Client: Which surface of the target does this antibody Fv cover?
The target, a fungal cytochrome c oxidase subunit: MSDIKIETAPFDARFPHTNQTKHCWQNYVDYNKCITKNGEDFPACQQFFKAYRSLCPAEWTTKWDDAKDNGVLPFNLKP
The starting design: VH: QVQLVQSGAEVKKPGASVKVSCKASGYDFEAFYYHWVRQAPGQGLEWMGYIYPYYNSTEYNQKFKDRVTMTRDTSTSTVYMELSSLRSEDTAVYYCARAHDGSDGMKYWGQGTLVTVSS VL: DVVMTQSPLSLPVTLGQPASISCRSSQSLVRENGDTALHWFQQRPGQSPRRLIYKASERASGVPDRFSGSGSGTDFTLKISRVEAEDVGVYYCSQSFQKRPTFGGGTKVEIK

Folding the sequences together gives this model.
């Protein structure tokens, strides 16, 4: 727990501010790119889901998933 | 590889409750939406709601909102649908179905669970 | 809710002949990213539904190429180029544009 941050503003994935925030976002992106390329049942993509589930606040991934479903996600998930 | 295996048929009296289980095989149980869809004899498909195990979040069809509860047990990779205050019109086959998100629809379906409500 | 309307309700077809099923939605199903949230399911007698077509035109894995989907916005069609005996069953369109998916009333395909 060496990098505890009290955040007062929403996370913006275009501008990650910490290594842990970057790792969260990168695993979310890597999971989605992996399943797009290989299919949702491809076992090797699992590592990225487990990682972002562990690293990311649910508030962030909920917003990203909603944006993805609406086609307005501000970053590319195509491999 | 991916299978959704549901609990067996049930016979209930009006006013009782039923809890149907749906066990998912494979990996990433939490990463998928599990929908419940029912079909009365000779009728079409009726969406009841979903549960998303990762967030433990649910969305219910307003028709069932006061009588339905969807839960999950991540340790057994199982989702449940409980319908209370049963009526004869609740006689139907109840399906669970898995979707990754809204873009690709419900890819995998369970075998169905017949629930019969009769006096 | 998005209302899904299928026609016809019953479709008797001669073996080897084409079949066409129409589905209309009460609003556009096209997302901002261009994907169309319209799917077709087949339910053979006594079986669970099976996904045939997703995103209006994408054939699901293991589905024969005699099945095709087309359409735009609010009007969609499922075609079977040559009906086989195994194609008997009820076909449903479904939307997933909203969090609450809805289904068409179904089209029963049978061999006459």
């Amino acid at each position: 727990m060496s990098d505890i941050k009290i955040e007062t503003a929403p996370f913006d994935a275009r501008f990650p501010h910490t290594n842990q925030t970057k790792h969260c976002w990168q695993n979310y992106v890597d999971y989605n790119k992996c399943i797009t390329k290989n299919g949702e049942d491809f076992p090797a993509c699992q590592q990225f889901f487990k990682a972002y589930r562990s690293l990311c606040p649910a508030e962030w991934t909920t917003k990203w998933d909603d944006a993805k479903d609406n086609g307005v996600l501000p970053f590319n998930l195509k491999p | 590889q991916v299978q959704l295996v549901q609990s067996g048929a049930e016979v209930k009296k009006p006013g009782a409750s039923v809890k149907v289980s749906c066990k998912a095989s494979g990996y990433d149980f939490e990463a998928f939406y599990y929908h419940w869809v029912r079909q009365a004899p000779g009728q079409g498909l009726e969406w009841m709601g979903y549960i998303y195990p990762y967030y433990n979040s649910t969305e219910y069809n307003q028709k069932f909102k006061d009588r339905v509860t969807m839960t999950r047990d991540t340790s057994t990779s199982t989702v449940y649908m409980e319908l209370s205050s049963l009526r004869s019109e609740d006689t139907a086959v109840y399906y669970c179905a898995r979707a990754h998100d809204g873009s690709d629809g419900m890819k995998y379906w369970g075998q169905g669970t017949l629930v019969t409500v009769s006096s | 809710d998005v209302v899904m309307t299928q026609s016809p309700l019953s479709l008797p077809v001669t073996l080897g002949q084409p079949a066409s099923i129409s589905c209309r939605s009460s609003q556009s199903l096209v997302r901002e990213n261009g994907d169309t949230a319209l799917h077709w399911f087949q339910q053979r007698p006594g079986q669970s539904p099976r996904r045939l077509i997703y995103k209006a035109s994408e054939r699901a894995s293991g589905v024969p190429d005699r099945f095709s989907g087309s359409g735009s916005g609010t009007d969609f069609t499922l075609k079977i180029s040559r009906v086989e005996a195994e194609d008997v069953g009820v076909y449903y369109c479904s939307q997933s544009f909203q969090k609450r998916p809805t289904f068409g009333g179904g089209t029963k395909v049978e061999i006459k």

Consultant: It covers a largely helical face and the neighboring loops. The target's Y31, I35 and F49 offer nonpolar surface, while its E40, D41, D65 and D69 supply negative charge. Numbering is sequential along each chain. All structures here are modeled, so every binding effect is a prediction, not a measurement.

Client: What does VL E32R do?

Consultant: Predicted binding is weaker. The CDR-L1 glutamate only grazes the target's N70, G71 and V72, and with arginine the antibody has no reliable placement. Such light contacts don't explain the loss. The starting sequence remains the working design.

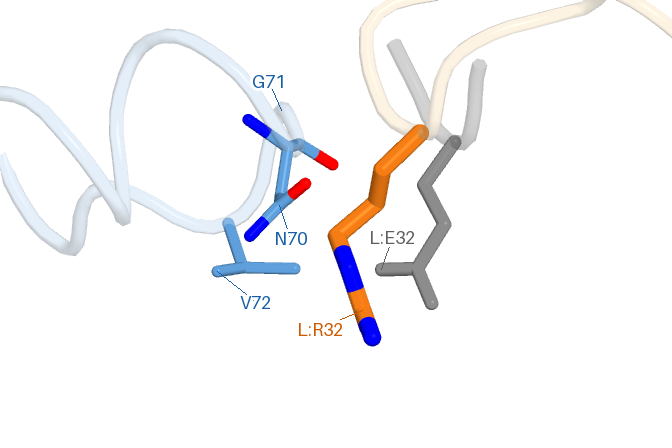
VL E32R overlaid on the earlier pose near target N70, G71 and V72, with the old side chain gray, the new orange and the target blue. These views use one predicted model apiece and draw its polar contacts as dashes; the text follows the consensus of the predictions, so the two can differ.

Client: And VH Y108W?

Consultant: It is predicted to destabilize the complex and is dropped. The CDR-H3 tyrosine rests against the target's D41 and hydrogen-bonds to it. Tryptophan yields no dependable pose, perhaps because it is bulkier and lacks the hydroxyl.

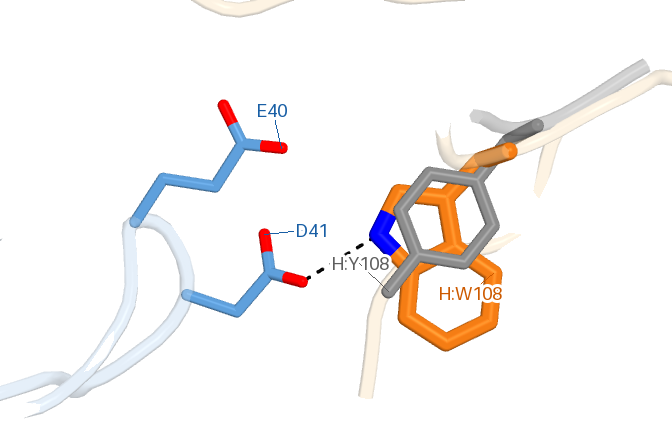
VH Y108W beside target E40 and D41.

Client: How about VH Y54F with VL R31K?

Consultant: Predicted affinity is about the same, so neither is kept. In CDR-H2, phenylalanine lies against the target's F49, Y52 and R53 just as tyrosine does, suggesting the hydroxyl is dispensable. The CDR-L1 lysine preserves arginine's hydrogen bond to the target's D69 backbone.

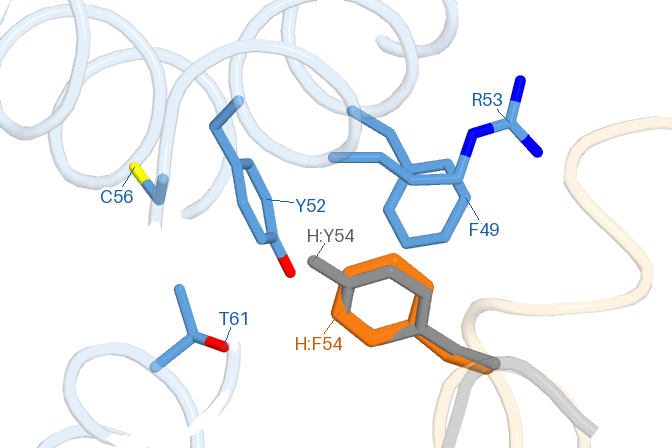
VH Y54F with target F49, Y52 and R53.

Client: What happens with VH Y33R and VL R31L?

Consultant: Predicted affinity is higher, and this becomes the working design. In CDR-H1, a tyrosine with no lasting target contact gives way to an arginine that forms a salt bridge with the target's D69. The VL leucine loses the bond to that residue's backbone and hardly reaches it, while VH Y52 gains a hydrogen bond to the target's D65. The new charge pair plausibly helps, but the mutations' contributions can't be separated.

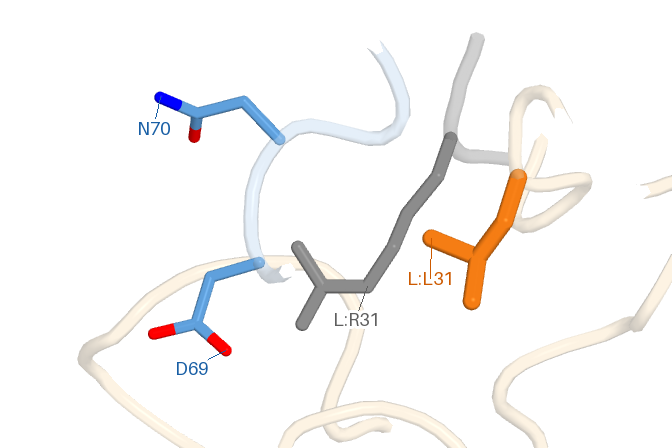
VL R31L near target D69 and N70.

Client: Next is VH Y52H/Y55W.

Consultant: Predicted binding is much weaker, and the pair is discarded. Both CDR-H2 tyrosines hydrogen-bond to the target's D65, and VH Y55 also lies along its A58, T61 and T62, bonding to both threonines. The candidate has no trustworthy pose. Histidine may fall short or tryptophan may crowd the helix.

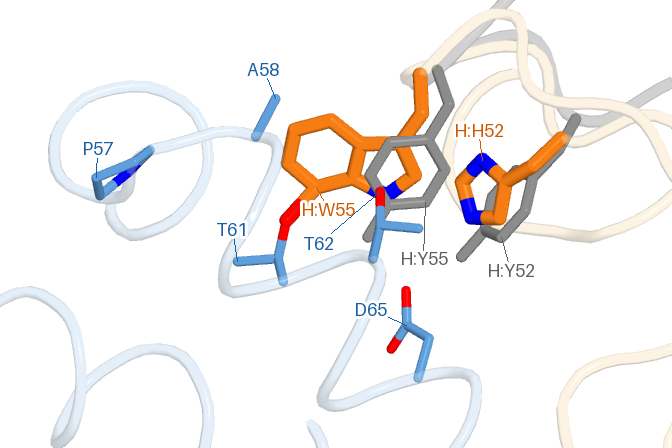
VH Y52H/Y55W facing target A58, T61, T62 and D65.

Client: What about VH D28G/Y55P?

Consultant: Predicted binding is essentially unchanged, and the working design stays. In CDR-H1, glycine trades aspartate's contact with the target's Q46 and F49 for a backbone hydrogen bond to Q46. Proline touches only the target's A58, giving up tyrosine's hydrogen bonds. Those bonds therefore seem replaceable, though new contacts, such as VH F32 against the target's I35, may compensate.

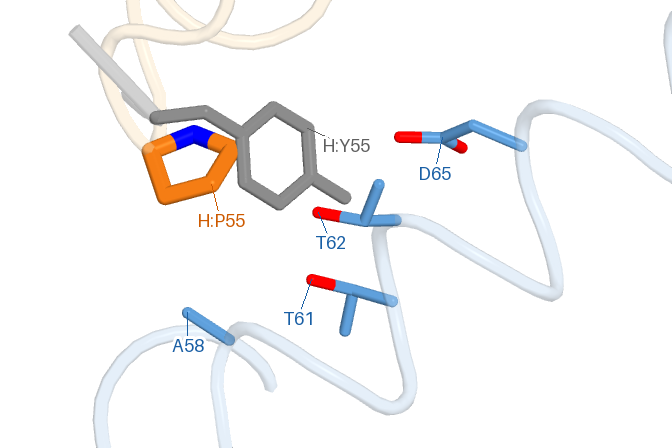
VH Y55P beside target A58, T61, T62 and D65.

Client: And VH Y108R with VL K99Y?

Consultant: The pair is predicted to weaken binding and is not kept. It removes the tyrosine that bonds to the target's D41 and the CDR-L3 lysine that forms a salt bridge with its D66. No convincing pose emerges, and either loss could be responsible.

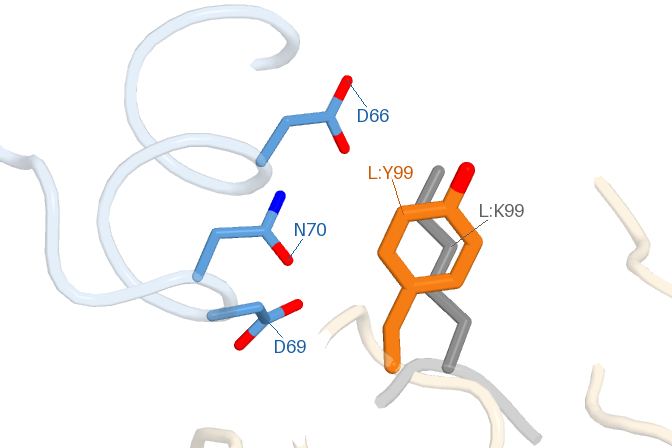
VL K99Y near target D66, D69 and N70.

Client: How does VH D28S/F32H fare?

Consultant: Predicted affinity holds about level, so neither carries forward. Serine keeps contact with the target's F49 but not Q46. Histidine only brushes the target's Y31 and E40, whereas phenylalanine sits against E40. A new hydrogen bond from VH H100 to the target's K68 may offset this.

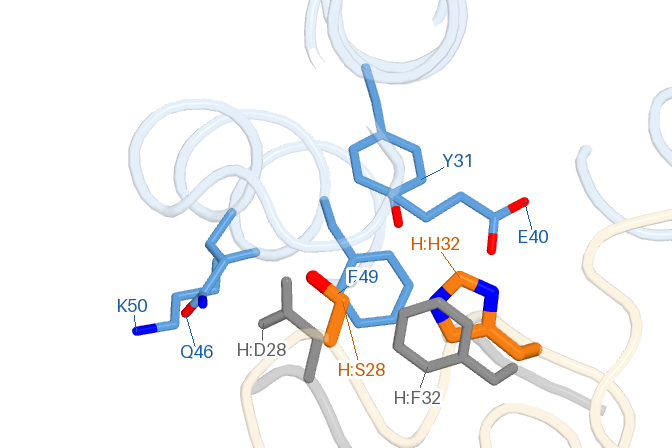
VH D28S/F32H with target Y31, E40, Q46 and F49.

Client: And VH D28V/F32R?

Consultant: Predicted affinity is lower, and the candidate is set aside. Valine adds the target's Y31 to aspartate's contacts, and arginine turns phenylalanine's contact with the target's E40 into a salt bridge. These apparent gains don't explain the result, though partly burying a charge can cost more than pairing it returns.

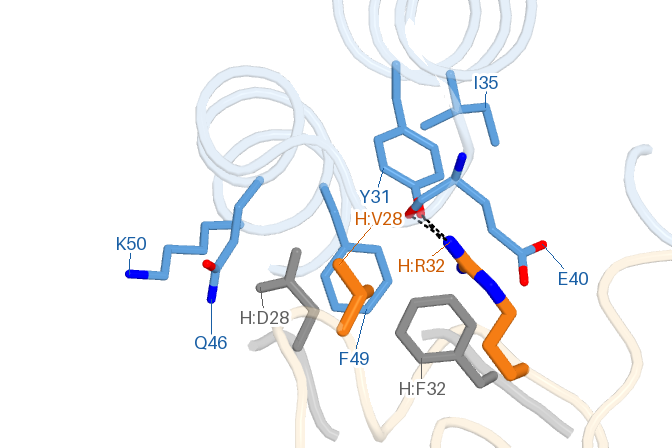
VH D28V/F32R among target Y31, I35, E40, Q46 and F49.

Client: What does VL F97I do?

Consultant: It is predicted to stabilize the complex and joins the working design. The CDR-L3 phenylalanine scarcely reaches the target's D69, and isoleucine makes no consistent target contact. Any benefit is presumably indirect, perhaps through how the loops fit together.

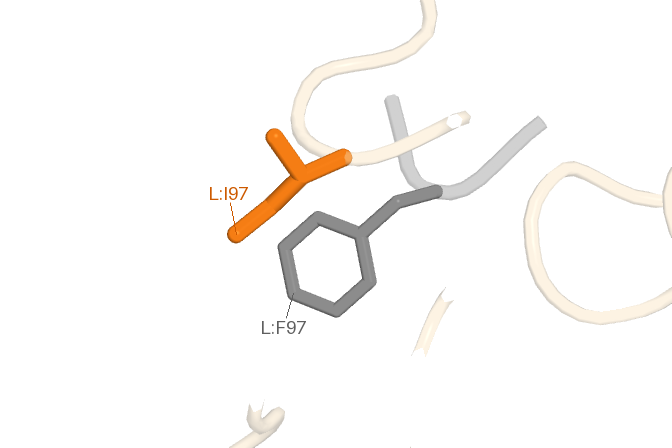
VL F97I, with no target residue close enough to draw.

Client: What about VH R33K with VL P101T?

Consultant: Predicted binding is weaker, so both are dropped. Lysine retains arginine's salt bridge to the target's D69, and neither residue at the CDR-L3 position steadily touches the target. Arginine's broader hydrogen-bonding group or proline's rigidity could matter, but the contacts can't say which.

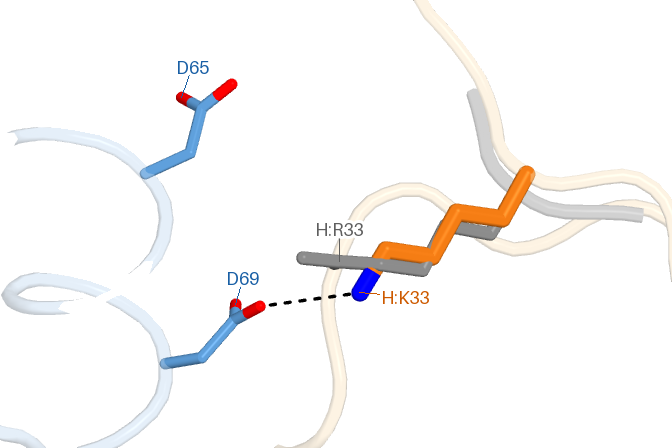
VH R33K beside target D65 and D69.

Client: And VL E32R on the current working design?

Consultant: Predicted affinity is again lower, and glutamate stays. Both side chains lie against the target's V72, but contacts shift elsewhere. VH R98, K107 and Y108 gain interactions with the target's D41, while VH H100 and G102 lose hydrogen bonds to its N32 and D69. The trade appears unfavorable.

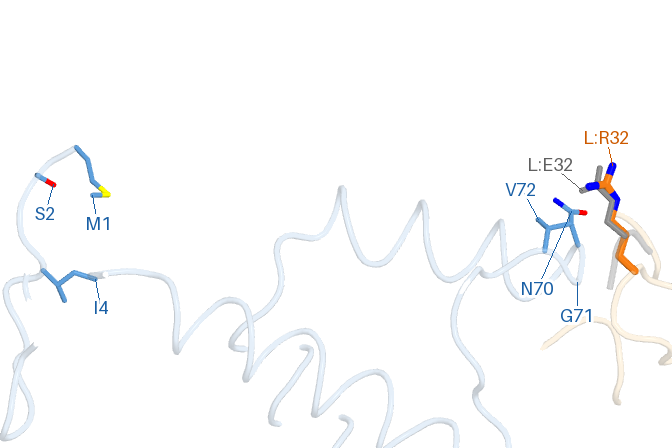
VL E32R near target N70, G71 and V72.

Client: How about VH R33Y/Y108R?

Consultant: This is predicted to destabilize the complex greatly and is not adopted. Restoring tyrosine removes the salt bridge to the target's D69, while arginine replaces a ring that now only skims its E40. The pose becomes uncertain. The lost bridge is a plausible cause, but Y108R also appears in an earlier candidate with weaker predicted binding.

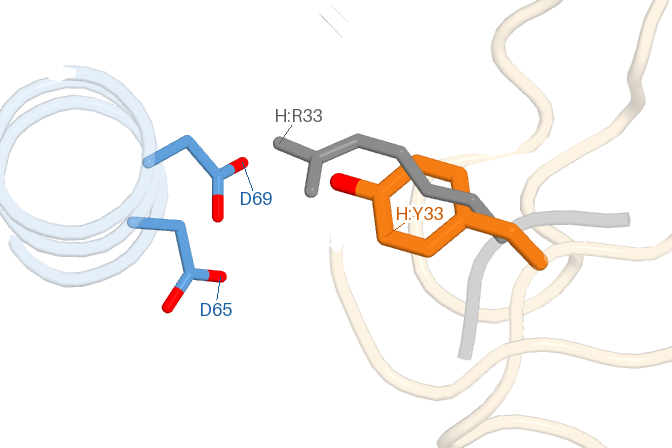
VH R33Y with target D65 and D69.

Client: What comes of VH H100F/D101G?

Consultant: Predicted binding is stronger, and both CDR-H3 mutations are kept. Histidine hydrogen-bonds to the target's N32 and touches its I35, whereas phenylalanine spreads across its Y31, N32, I35 and E40. Glycine gives up a salt bridge to the target's K68 but removes a negative charge near its D69. Broader nonpolar contact and less repulsion may both contribute.

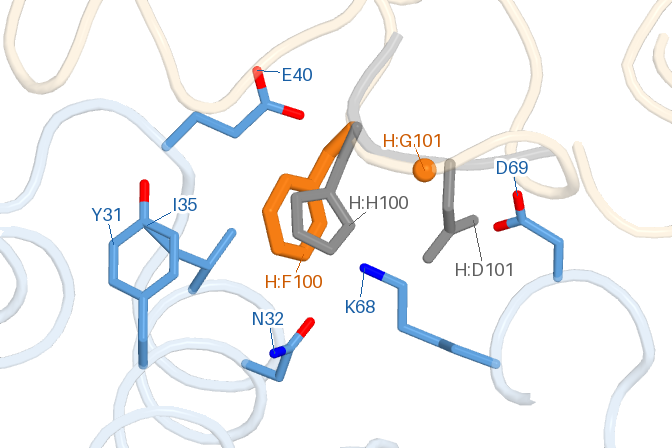
VH H100F/D101G among target Y31, N32, I35, E40, K68 and D69.

Client: And VH G102L with VL A37P?

Consultant: They are predicted to strengthen binding and enter the working design. The CDR-H3 leucine keeps glycine's backbone hydrogen bond to the target's D69 and adds side-chain contact there. Like alanine, the CDR-L1 proline has no stable target contact, but it may shape the loop, since VL L31 now meets the target's G71. Neither mutation can be credited alone.

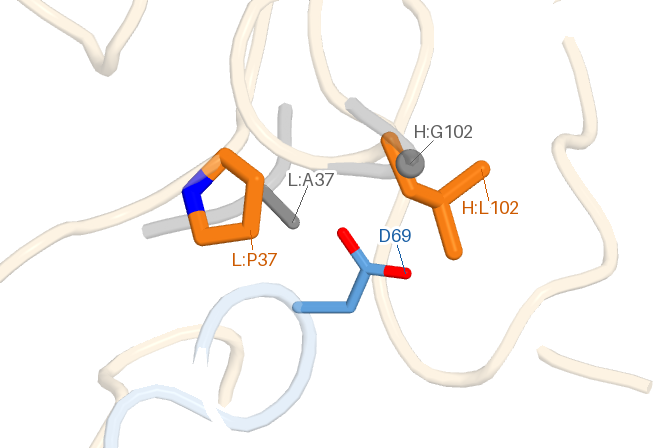
VH G102L and VL A37P, with target D69.

Client: What about VL N33E/K99A?

Consultant: Predicted affinity is far lower, and both are rejected. The CDR-L1 asparagine sits against the target's G71 with a backbone-to-backbone hydrogen bond, and the lysine pairs with its D66. No reliable pose remains. Removing a positive charge and adding a negative one probably suits this acidic region poorly.

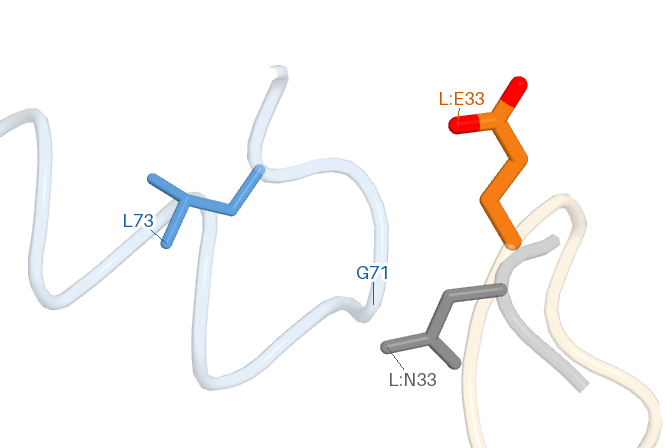
VL N33E near target G71 and L73.

Client: Which design is best overall?

Consultant: The one carrying VH Y33R/H100F/D101G/G102L and VL R31L/A37P/F97I. Its modeled interface is confident, and its predicted binding is much stronger than at the start.
Its sequence: VH: QVQLVQSGAEVKKPGASVKVSCKASGYDFEAFRYHWVRQAPGQGLEWMGYIYPYYNSTEYNQKFKDRVTMTRDTSTSTVYMELSSLRSEDTAVYYCARAFGLSDGMKYWGQGTLVTVSS VL: DVVMTQSPLSLPVTLGQPASISCRSSQSLVLENGDTPLHWFQQRPGQSPRRLIYKASERASGVPDRFSGSGSGTDFTLKISRVEAEDVGVYYCSQSIQKRPTFGGGTKVEIK

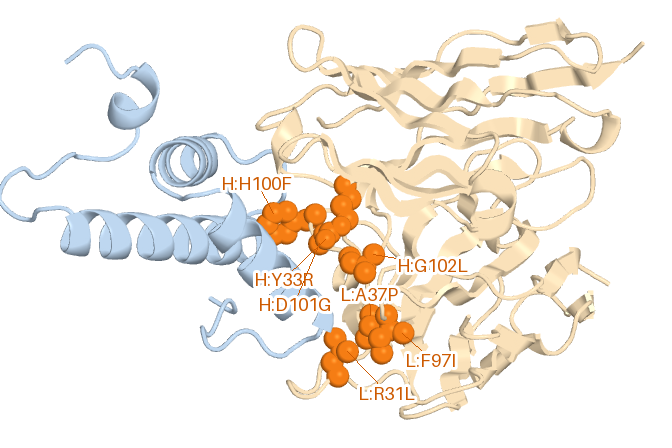
The final complex, with the target pale blue, the binder pale orange and changed side chains as orange spheres.

Client: So what does this target want from a binder?

Consultant: The predictions favor well-placed positive charges: VH R33 for the target's D69, VL K99 for its D66 and VH R98 for its E40. They also favor nonpolar contact, with VH F100 over the target's Y31 and I35, VH L102 against its D69, and an aromatic ring at VH 54 against its F49 and R53. VH Y52 and Y55 hydrogen-bond to the target's D65, though Y55 seems replaceable. At the edges, VH E30 pairs with the target's R53, VL D35 with its K78, and VL N33 bonds to its G71 backbone.

The predictions argue against arginine at VL 32 and tryptophan at VH 108. Less certainly, since these come from paired mutations, they discourage replacing VH R33 or VL K99, combining histidine and tryptophan at VH 52 and 55, keeping an acid at VH 101, and putting arginine at VH 32 or 108. An acidic surface does not reward positive charge everywhere.